The target is the molybdopterin synthase sulfur carrier subunit from Clostridia.

Target sequence: MQVKVKLLGILSFTYPAFSKFRYVEIEKGETVRDLQERLGLPVNEVHFISVNGKMVEEDYVLSDKDEVIFFPNVSGG

Starting antibody Fv, with heavy (HC) and light (LC) chains each numbered sequentially: VH: QVQLVQSGAEVKKPGASVKVSCKAFGYTFTSYFIHWVRQAPGQGLEWVGWIDPMSGSTNYAQKFQGRVTMTRDTSISTAYMELSRLRSDDTAVYYCARMDLRKGALDIWGQGTMVTVSS VL: DIQMTQSPSSVSASVGDRVTIACRASESIGKYLNWYQQRPGKAPQLLIYAASSLQSGVPSRFSGSGSGTDFTLTINSLQPEDFATYYCQQTYDLSTTFGGGTKLEIK

Co-folded model of the target and the binder:
């Protein structure tokens, strides 16, 4: 199974391989949390996650061809 | 101190284009998304789209796809919204607003730019 | 797009009254809902984010509640400065949408 992953905000600068959508191989039953860990995206650097344009929690179970966008935790003072 | 300052009112004829600017003060421009929201006279708020100033990525409301372009110039902390092929029902006040991603909300709004489209 | 339906479209009330404004989403949006106040001739101002979190500087007489599809804004002990139009907004979808607004008139 594959999903498309893109990073926005400061994440797109820090992790430039995902500044545009890139396919990532996933296993059946894999969650957004599992994907985030395999990509090496620290929990404290991501604030929102969308799948197919809608906000999800980290326990969302991914499906084939999902479009995943990670939004940064902006520098909070 | 934190504020968004928009360009002045515009009067346009049908078929023309308008480009509204939104200059940010008092915060790091690239750390917050900019949304554009319009309000026709006597009507409610209508979302037009957003831009991520860091990456330049945009998302437009479906009804504006093909007519709206959102850009930014990070060197002067300014966002732009250009609306083309104007028609009379595009007459509205156009607001820019900053999205605080931690809140998921528009916490700072510009003063609005009146765009009048008349023959 | 997610449809946001506000009710009532307008309400008249007296100073000191308690007013409740409703917002309904066309699908479950969790707690991704904001409330804005717009005074006549002014830009909107954020009141409530994440369904129930009060924005800094907003008086405690304002409160928000709900999750899923049904949300309310409550104003306790209505003040003259609360004459305004109130909008809800869903941010569950990246293509965010606003409710139609509720105009609050003070007698």
């Amino acid at each position: 199974m594959q999903v498309k992953v893109k990073l926005l905000g400061i994440l797109s600068f820090t992790y430039p391989a995902f500044s545009k959508f890139r396919y990532v191989e996933i296993e059946k039953g894999e969650t957004v949390r599992d994907l985030q860990e395999r990509l090496g995206l620290p929990v404290n650097e991501v604030h929102f996650i969308s799948v197919n344009g809608k906000m999800v929690e980290e326990d969302y179970v991914l499906s084939d061809k999902d479009e995943v966008i990670f939004f940064p935790n902006v520098s909070g003072g | 101190q934190v504020q968004l300052v928009q360009s002045g009112a515009e009067v346009k004829k049908p078929g023309a284009s308008v480009k509204v600017s939104c200059k940010a003060f008092g915060y790091t421009f690239t750390s917050y998304f900019i949304h554009w929201v319009r309000q026709a006279p006597g009507q409610g708020l209508e979302w037009v789209g957003w831009i991520d100033p860091m990456s330049g990525s945009t998302n437009y409301a479906q009804k504006f796809q093909g007519r709206v372009t959102m850009t930014r110039d990070t060197s002067i902390s300014t966002a732009y919204m250009e609306l083309s092929r104007l028609r009379s029902d595009d007459t509205a006040v156009y607001y820019c607003a900053r999205m605080d991603l931690r809140k998921g909300a528009l916490d700072i709004w510009g003063q609005g730019t009146m765009v009048t489209v008349s023959s | 797009d997610i449809q946001m339906t506000q009710s009532p479209s307008s309400v008249s009330a007296s100073v000191g009254d308690r007013v409740t404004i409703a917002c309904r989403a066309s699908e479950s949006i969790g707690k991704y809902l904001n409330w804005y106040q717009q005074r006549p001739g002014k830009a909107p101002q954020l009141l409530i984010y994440a369904a129930s979190s009060l924005q800094s500087g907003v008086p405690s007489r304002f409160s928000g509640s709900g999750s899923g599809t049904d949300f309310t804004l409550t104003i306790n002990s209505l003040q003259p400065e609360d004459f305004a139009t109130y909008y809800c907004q869903q941010t569950y979808d990246l293509s965010t949408t606003f409710g139609g607004g509720t105009k609050l008139e003070i007698k």

All structures and binding outcomes here are computed predictions, not measurements.

## Variant 1

HC Ser31 grazes target Val74, and LC Ser95 makes no lasting contact. Do aspartate in place of HC Ser31 and proline in place of LC Ser95 make a weaker binder?

Result: Yes, predicted binding is far weaker. No reliable pose emerges to show why, and the starting design remains the running best.

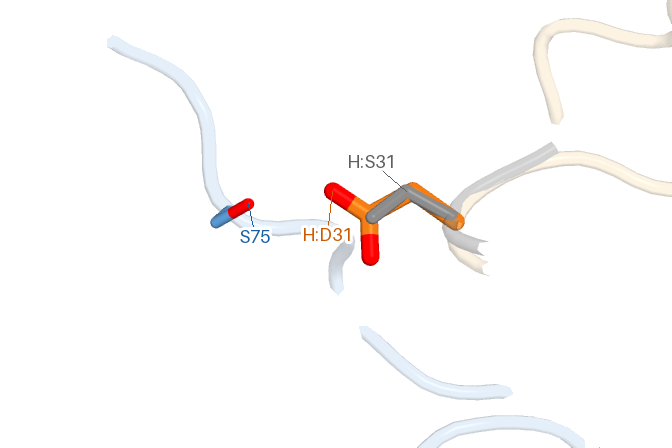
Aspartate (orange) in place of HC Ser31 (gray), overlaid on the earlier pose, with target Ser75 (blue). The close-ups each come from a single predicted structure, whose polar contacts are dashed; the text goes by what most predictions agree on, which may be fewer bonds.

## Variant 2

LC Tyr32 rests against target Phe48 and Met55, and LC Leu94 against target Ser50, Gly53 and Phe71. Claim: lysine in place of LC Tyr32 with phenylalanine in place of LC Leu94 beats the running best. Agree or disagree?

Result: Disagree; it is predicted to bind far worse, with no convincing pose. Charge beside nonpolar residues or crowding by the new ring could be responsible.

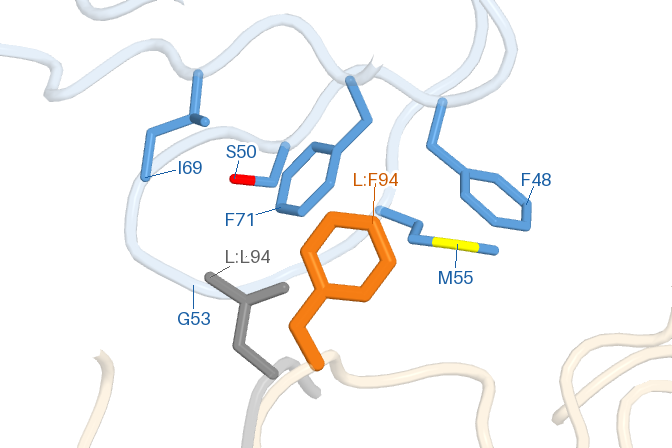
Phenylalanine in place of LC Leu94, with target Ser50, Gly53 and Phe71.

## Variant 3

HC Met54 touches target Gly9 and Ile10, and LC Tyr92 touches target Lys54 and Met55. Would asparagine in place of HC Met54 with leucine in place of LC Tyr92 be a gain or a loss?

Result: A large predicted loss. The pose is uncertain, but either edit may remove useful nonpolar packing.

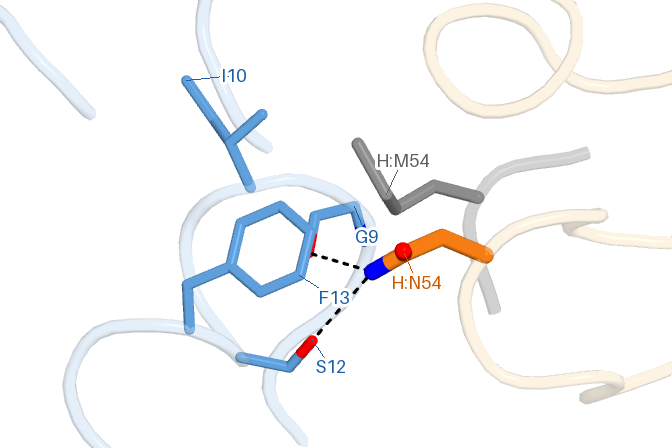
Asparagine in place of HC Met54, with target Gly9, Ile10 and Phe13.

## Variant 4

HC Asp52 hydrogen-bonds to the backbone of target Gly9, which HC Met54 also touches. Would tryptophan in place of HC Asp52 and glutamine in place of HC Met54 strengthen the grip?

Result: No, the predicted grip weakens greatly, without a dependable pose. Tryptophan probably cannot reproduce aspartate's bond, and glutamine may be too polar.

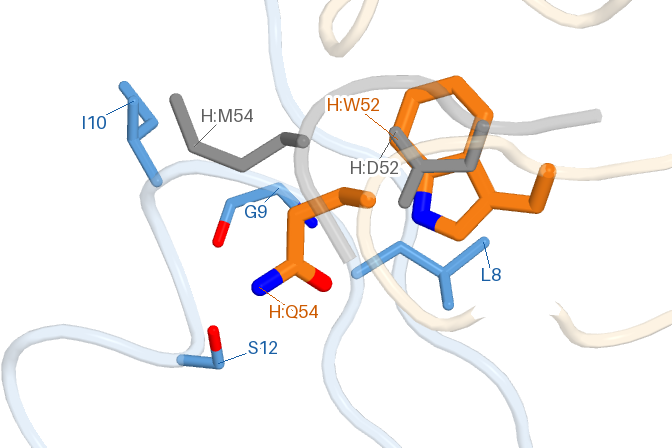
Tryptophan in place of HC Asp52 and glutamine in place of HC Met54, with target Leu8, Gly9 and Ile10.

## Variant 5

LC Tyr92 lies against target Lys54 and Met55, sharing a backbone hydrogen bond with the latter. How does binding shift, if at all, with phenylalanine in place of LC Tyr92?

Result: Predicted binding hardly shifts, and the edit is not kept. The same contacts persist, suggesting that the hydroxyl is dispensable.

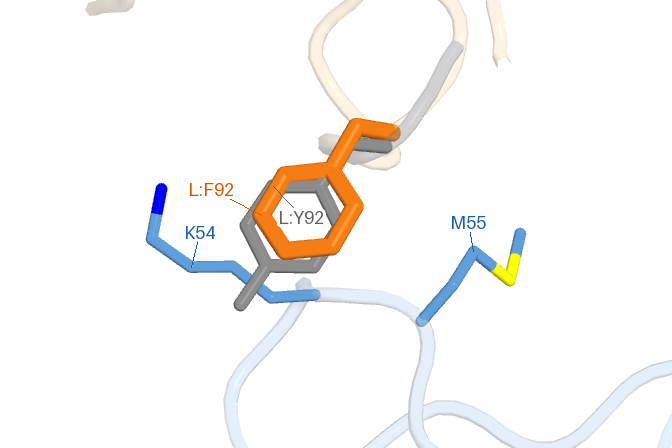
Phenylalanine in place of LC Tyr92, with target Lys54 and Met55.

## Variant 6

HC Ser57, in CDR-H2, brushes target Lys6 and Leu8. Would arginine in place of HC Ser57 make the binder better?

Result: Probably not; it looks far worse in the prediction and cannot be placed reliably. A long, positive side chain may crowd this spot or repel target Lys6.

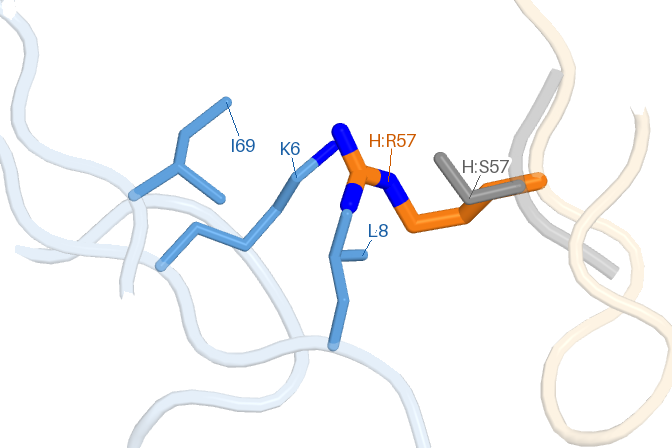
Arginine in place of HC Ser57, overlaid on the earlier pose, with target Lys6, Leu8 and Ile69.

## Variant 7

LC Ser95, in CDR-L3, has no regular partner on the target. Does proline in place of LC Ser95, alone, make a weaker binder?

Result: Yes, it is predicted to be far weaker, with no clear pose. Proline may distort the loop carrying LC Leu94, which could also account for variant 1.

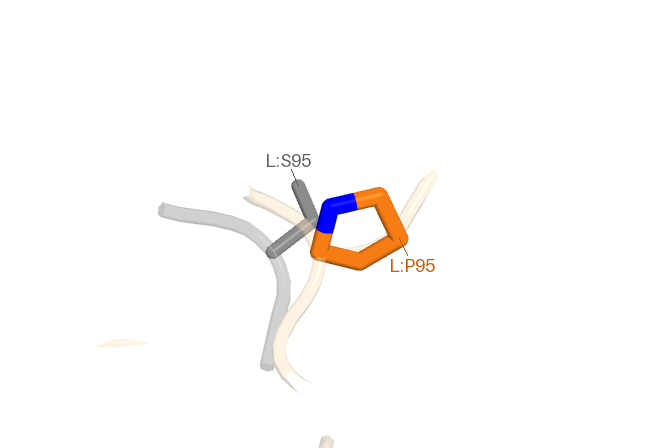
Proline in place of LC Ser95, overlaid on the earlier pose, with no target residue close enough to draw.

## Variant 8

HC Gly104 skims target Phe48, while LC Tyr32 contacts target Phe48 and Met55. Claim: alanine in place of HC Gly104 with histidine in place of LC Tyr32 improves on the running best. Agree or disagree?

Result: Disagree; predicted binding is about equal, and neither edit is kept. HC Ala104 makes no stable contact, LC His32 retains only target Met55, and HC Arg102 leaves target Val74. These losses appear tolerable.

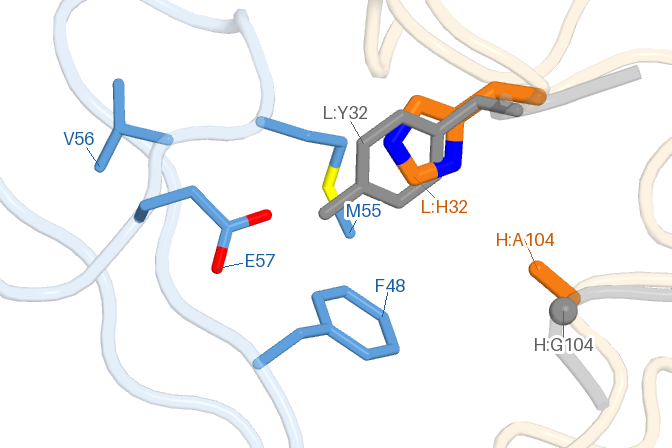
Histidine in place of LC Tyr32 and alanine in place of HC Gly104, with target Phe48 and Met55.

## Variant 9

HC Ser55 lightly contacts target Leu8 and Ser12, as LC Thr91 does target Met55. Would tyrosine in place of HC Ser55 with methionine in place of LC Thr91 be a gain or a loss?

Result: A large predicted loss, leaving no trustworthy pose. Either larger side chain may lack room.

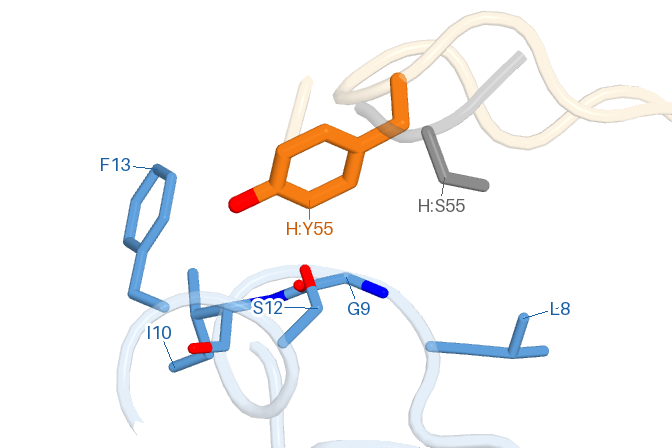
Tyrosine in place of HC Ser55, with target Leu8, Ser12 and Phe13.

## Variant 10

HC Leu106, in CDR-H3, makes no consistent target contact. Would aspartate in place of HC Leu106 strengthen the grip?

Result: No, predicted binding stays roughly level, probably because aspartate does not engage the target either. Leucine stays.

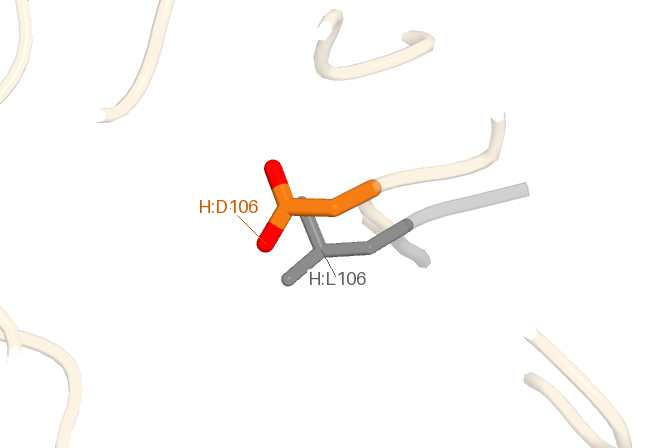
Aspartate in place of HC Leu106, with no target residue close enough to draw.

## Variant 11

HC Gly104 grazes target Phe48, and LC Asp93 forms a salt bridge with target Lys54. How does binding shift, if at all, with glutamate in place of HC Gly104 and tyrosine in place of LC Asp93?

Result: Predicted binding shifts downward. The new residues press against target Phe48 and Lys54, respectively. However, HC Arg102 loses its backbone bond to target His47, LC Glu27 its salt bridge to target Lys54, and LC Tyr32 its contact with target Phe48. That disruption may outweigh the new packing.

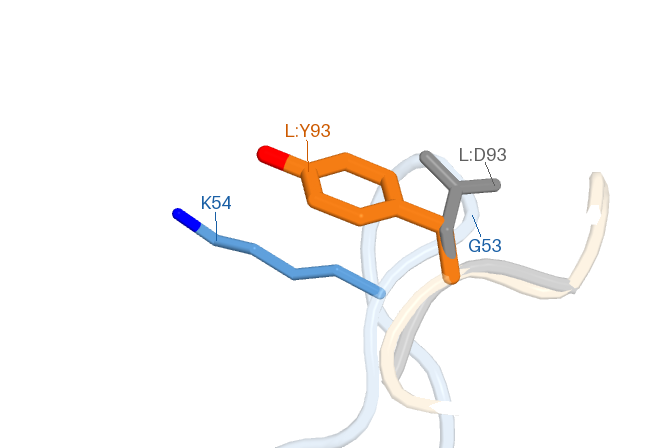
Tyrosine in place of LC Asp93, with target Gly53 and Lys54.

## Variant 12

HC Arg102 touches target His47 and Val74, its backbone bonding to the former, while LC Asp93 pairs with target Lys54. Would tyrosine in place of HC Arg102 and serine in place of LC Asp93 make the binder better?

Result: Probably, yes; predicted binding improves, and this becomes the running best. HC Tyr102 keeps both interactions with target His47, while LC Ser93 only brushes target Gly53 and Lys54. A ring may suit the histidine, but the contacts do not explain the gain, and neither edit can be credited alone.

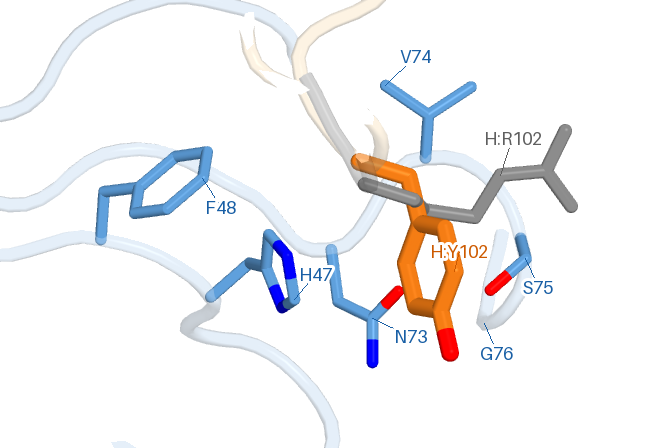
Tyrosine in place of HC Arg102, with target His47, Phe48 and Val74.

## Variant 13

HC Tyr102 now leans on target His47 and bonds to it through the backbone. Does histidine in place of HC Tyr102 make a weaker binder?

Result: No, predicted binding is essentially unchanged, and tyrosine stays. Both interactions survive, and HC Tyr32 gains a hydrogen bond to the backbone of target Gly77. Either ring seems to serve.

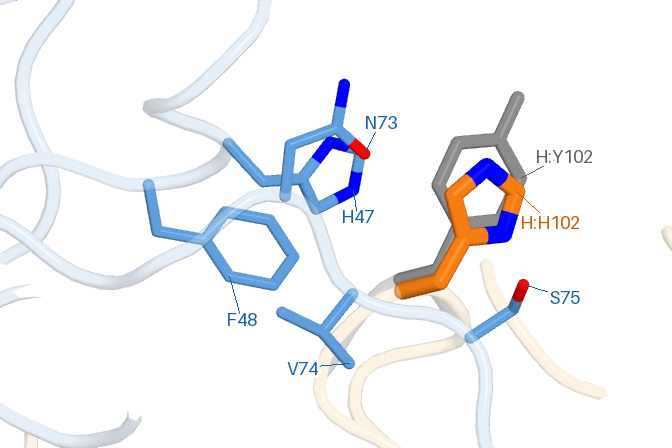
Histidine in place of HC Tyr102, with target His47, Phe48 and Val74.

## Variant 14

HC Met54 covers target Gly9 and Ile10, and LC Tyr92 meets target Lys54 and Met55. Claim: phenylalanine in place of both HC Met54 and LC Tyr92 beats the running best. Agree or disagree?

Result: Disagree; it is predicted to bind worse, although those contacts persist and HC Phe54 also reaches target Phe13. Since the LC edit is neutral in variant 5, suspicion falls on HC Phe54, perhaps too rigid here.

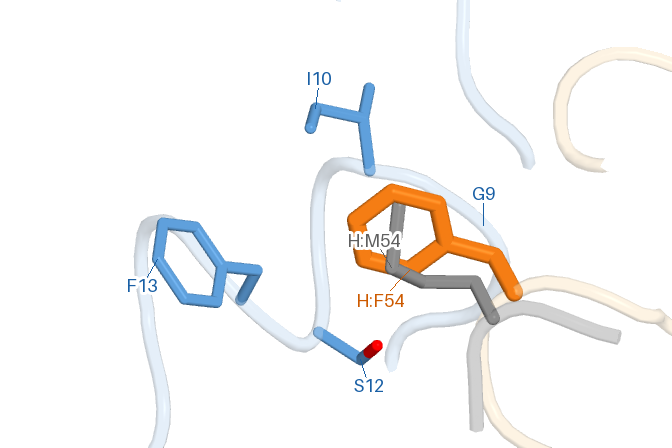
Phenylalanine in place of HC Met54, with target Gly9, Ile10 and Phe13.

## Variant 15

LC Tyr92 sits against target Lys54 and Met55. Would leucine in place of LC Tyr92, alone, be a gain or a loss?

Result: A large predicted loss. Leucine keeps the backbone bond to target Met55 but not the packing. LC Tyr32 loses target Phe48, and HC Leu101 trades target Pro72 for Phe48 and a backbone bond to His47. A ring at LC position 92 likely steadies the surrounding interface.

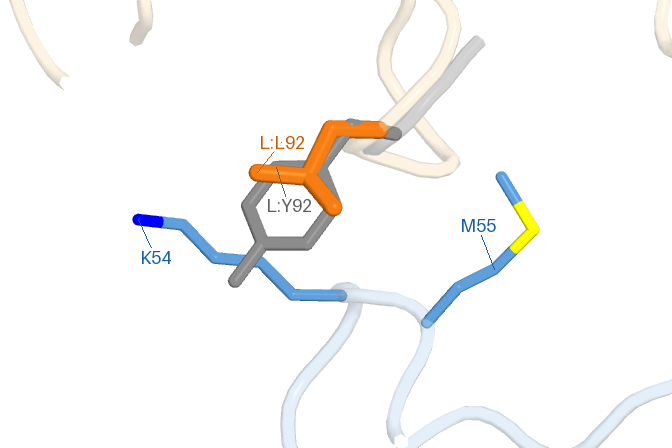
Leucine in place of LC Tyr92, with target Lys54 and Met55.

## Variant 16

HC Gly104, in CDR-H3, scarcely reaches target Phe48. Would leucine in place of HC Gly104 strengthen the grip?

Result: Yes, predicted binding strengthens, and the edit joins the running best. Leucine nestles against target Phe48 and Met55, while HC Met54 gains target Phe13 and HC Leu101 loses target Val74. It plausibly fills a nonpolar gap for which alanine is too short and glutamate too polar.

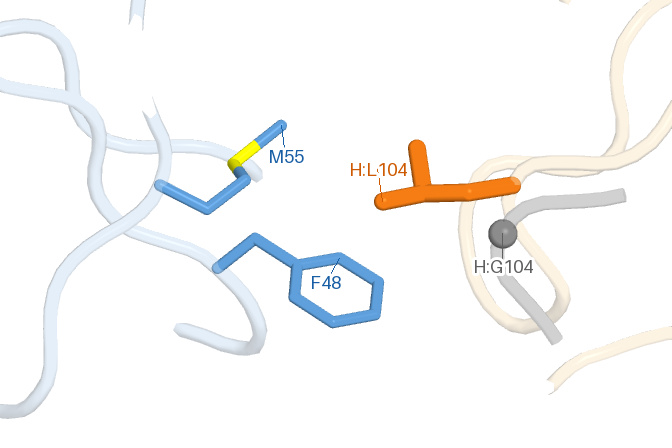
Leucine in place of HC Gly104, with target Phe48 and Met55.

## Variant 17

HC Trp50 rests on target Leu8, and LC Ser93 skims target Gly53 and Lys54. How does binding shift, if at all, with methionine in place of HC Trp50 and histidine in place of LC Ser93?

Result: Predicted binding falls sharply. LC His93 presses on target Gly53 and Lys54, but HC Met50 has no steady partner. HC Asp52 and Met54 release target Gly9 and Ile10, HC Asp52 and Ser55 engage target Lys6, and HC Leu101 meets target Leu8. Tryptophan may hold CDR-H2 in register, though either edit could be responsible.

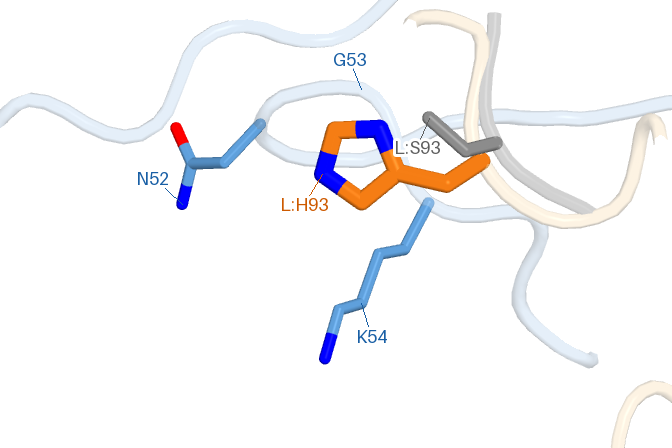
Histidine in place of LC Ser93, with target Asn52, Gly53 and Lys54.

## Variant 18

LC Ser93 makes only glancing contact with target Gly53 and Lys54. Would arginine in place of LC Ser93 make the binder better?

Result: Probably not; predicted binding is far worse, with no credible pose. Arginine's bulk, or repulsion from target Lys54, may be the cause.

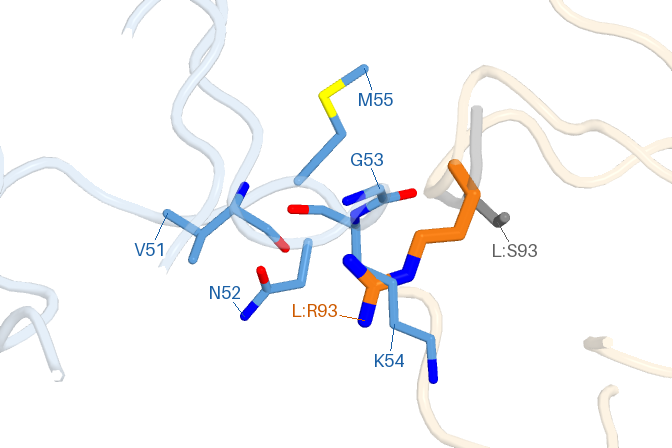
Arginine in place of LC Ser93, overlaid on the earlier pose, with target Gly53, Lys54 and Met55.

## What the predictions favor

The overall best is variant 16, with tyrosine in place of HC Arg102, leucine in place of HC Gly104 and serine in place of LC Asp93. It is predicted to bind far better than the start, with moderate confidence in its modelled interface.

Final sequences: VH: QVQLVQSGAEVKKPGASVKVSCKAFGYTFTSYFIHWVRQAPGQGLEWVGWIDPMSGSTNYAQKFQGRVTMTRDTSISTAYMELSRLRSDDTAVYYCARMDLYKLALDIWGQGTMVTVSS VL: DIQMTQSPSSVSASVGDRVTIACRASESIGKYLNWYQQRPGKAPQLLIYAASSLQSGVPSRFSGSGSGTDFTLTINSLQPEDFATYYCQQTYSLSTTFGGGTKLEIK

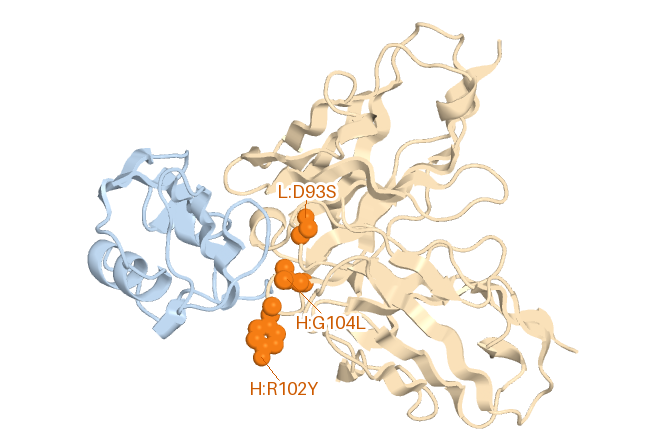
The final complex, with the target pale blue, the binder pale orange and the changed side chains as orange spheres.

The predictions favor nonpolar cover for target Phe48 and Met55, supplied by HC Leu104 and a ring at LC position 32. They also favor an aromatic residue at LC position 92 against target Lys54 and Met55, and tyrosine or histidine at HC position 102 against target His47. LC Leu94 meets target Gly53 and Phe71, LC Glu27 pairs with target Lys54, and LC position 93 seems best kept small.

Around target Leu8 to Phe13, the favored design retains aromatic HC Phe33 and Trp50, hydrogen-bonding HC Asp52 and flexible, nonpolar HC Met54, while small HC Ser57 bonds to target Lys6. The predictions argue against arginine near the target's lysines at HC position 57 or LC position 93, leucine at LC position 92, and proline at LC position 95.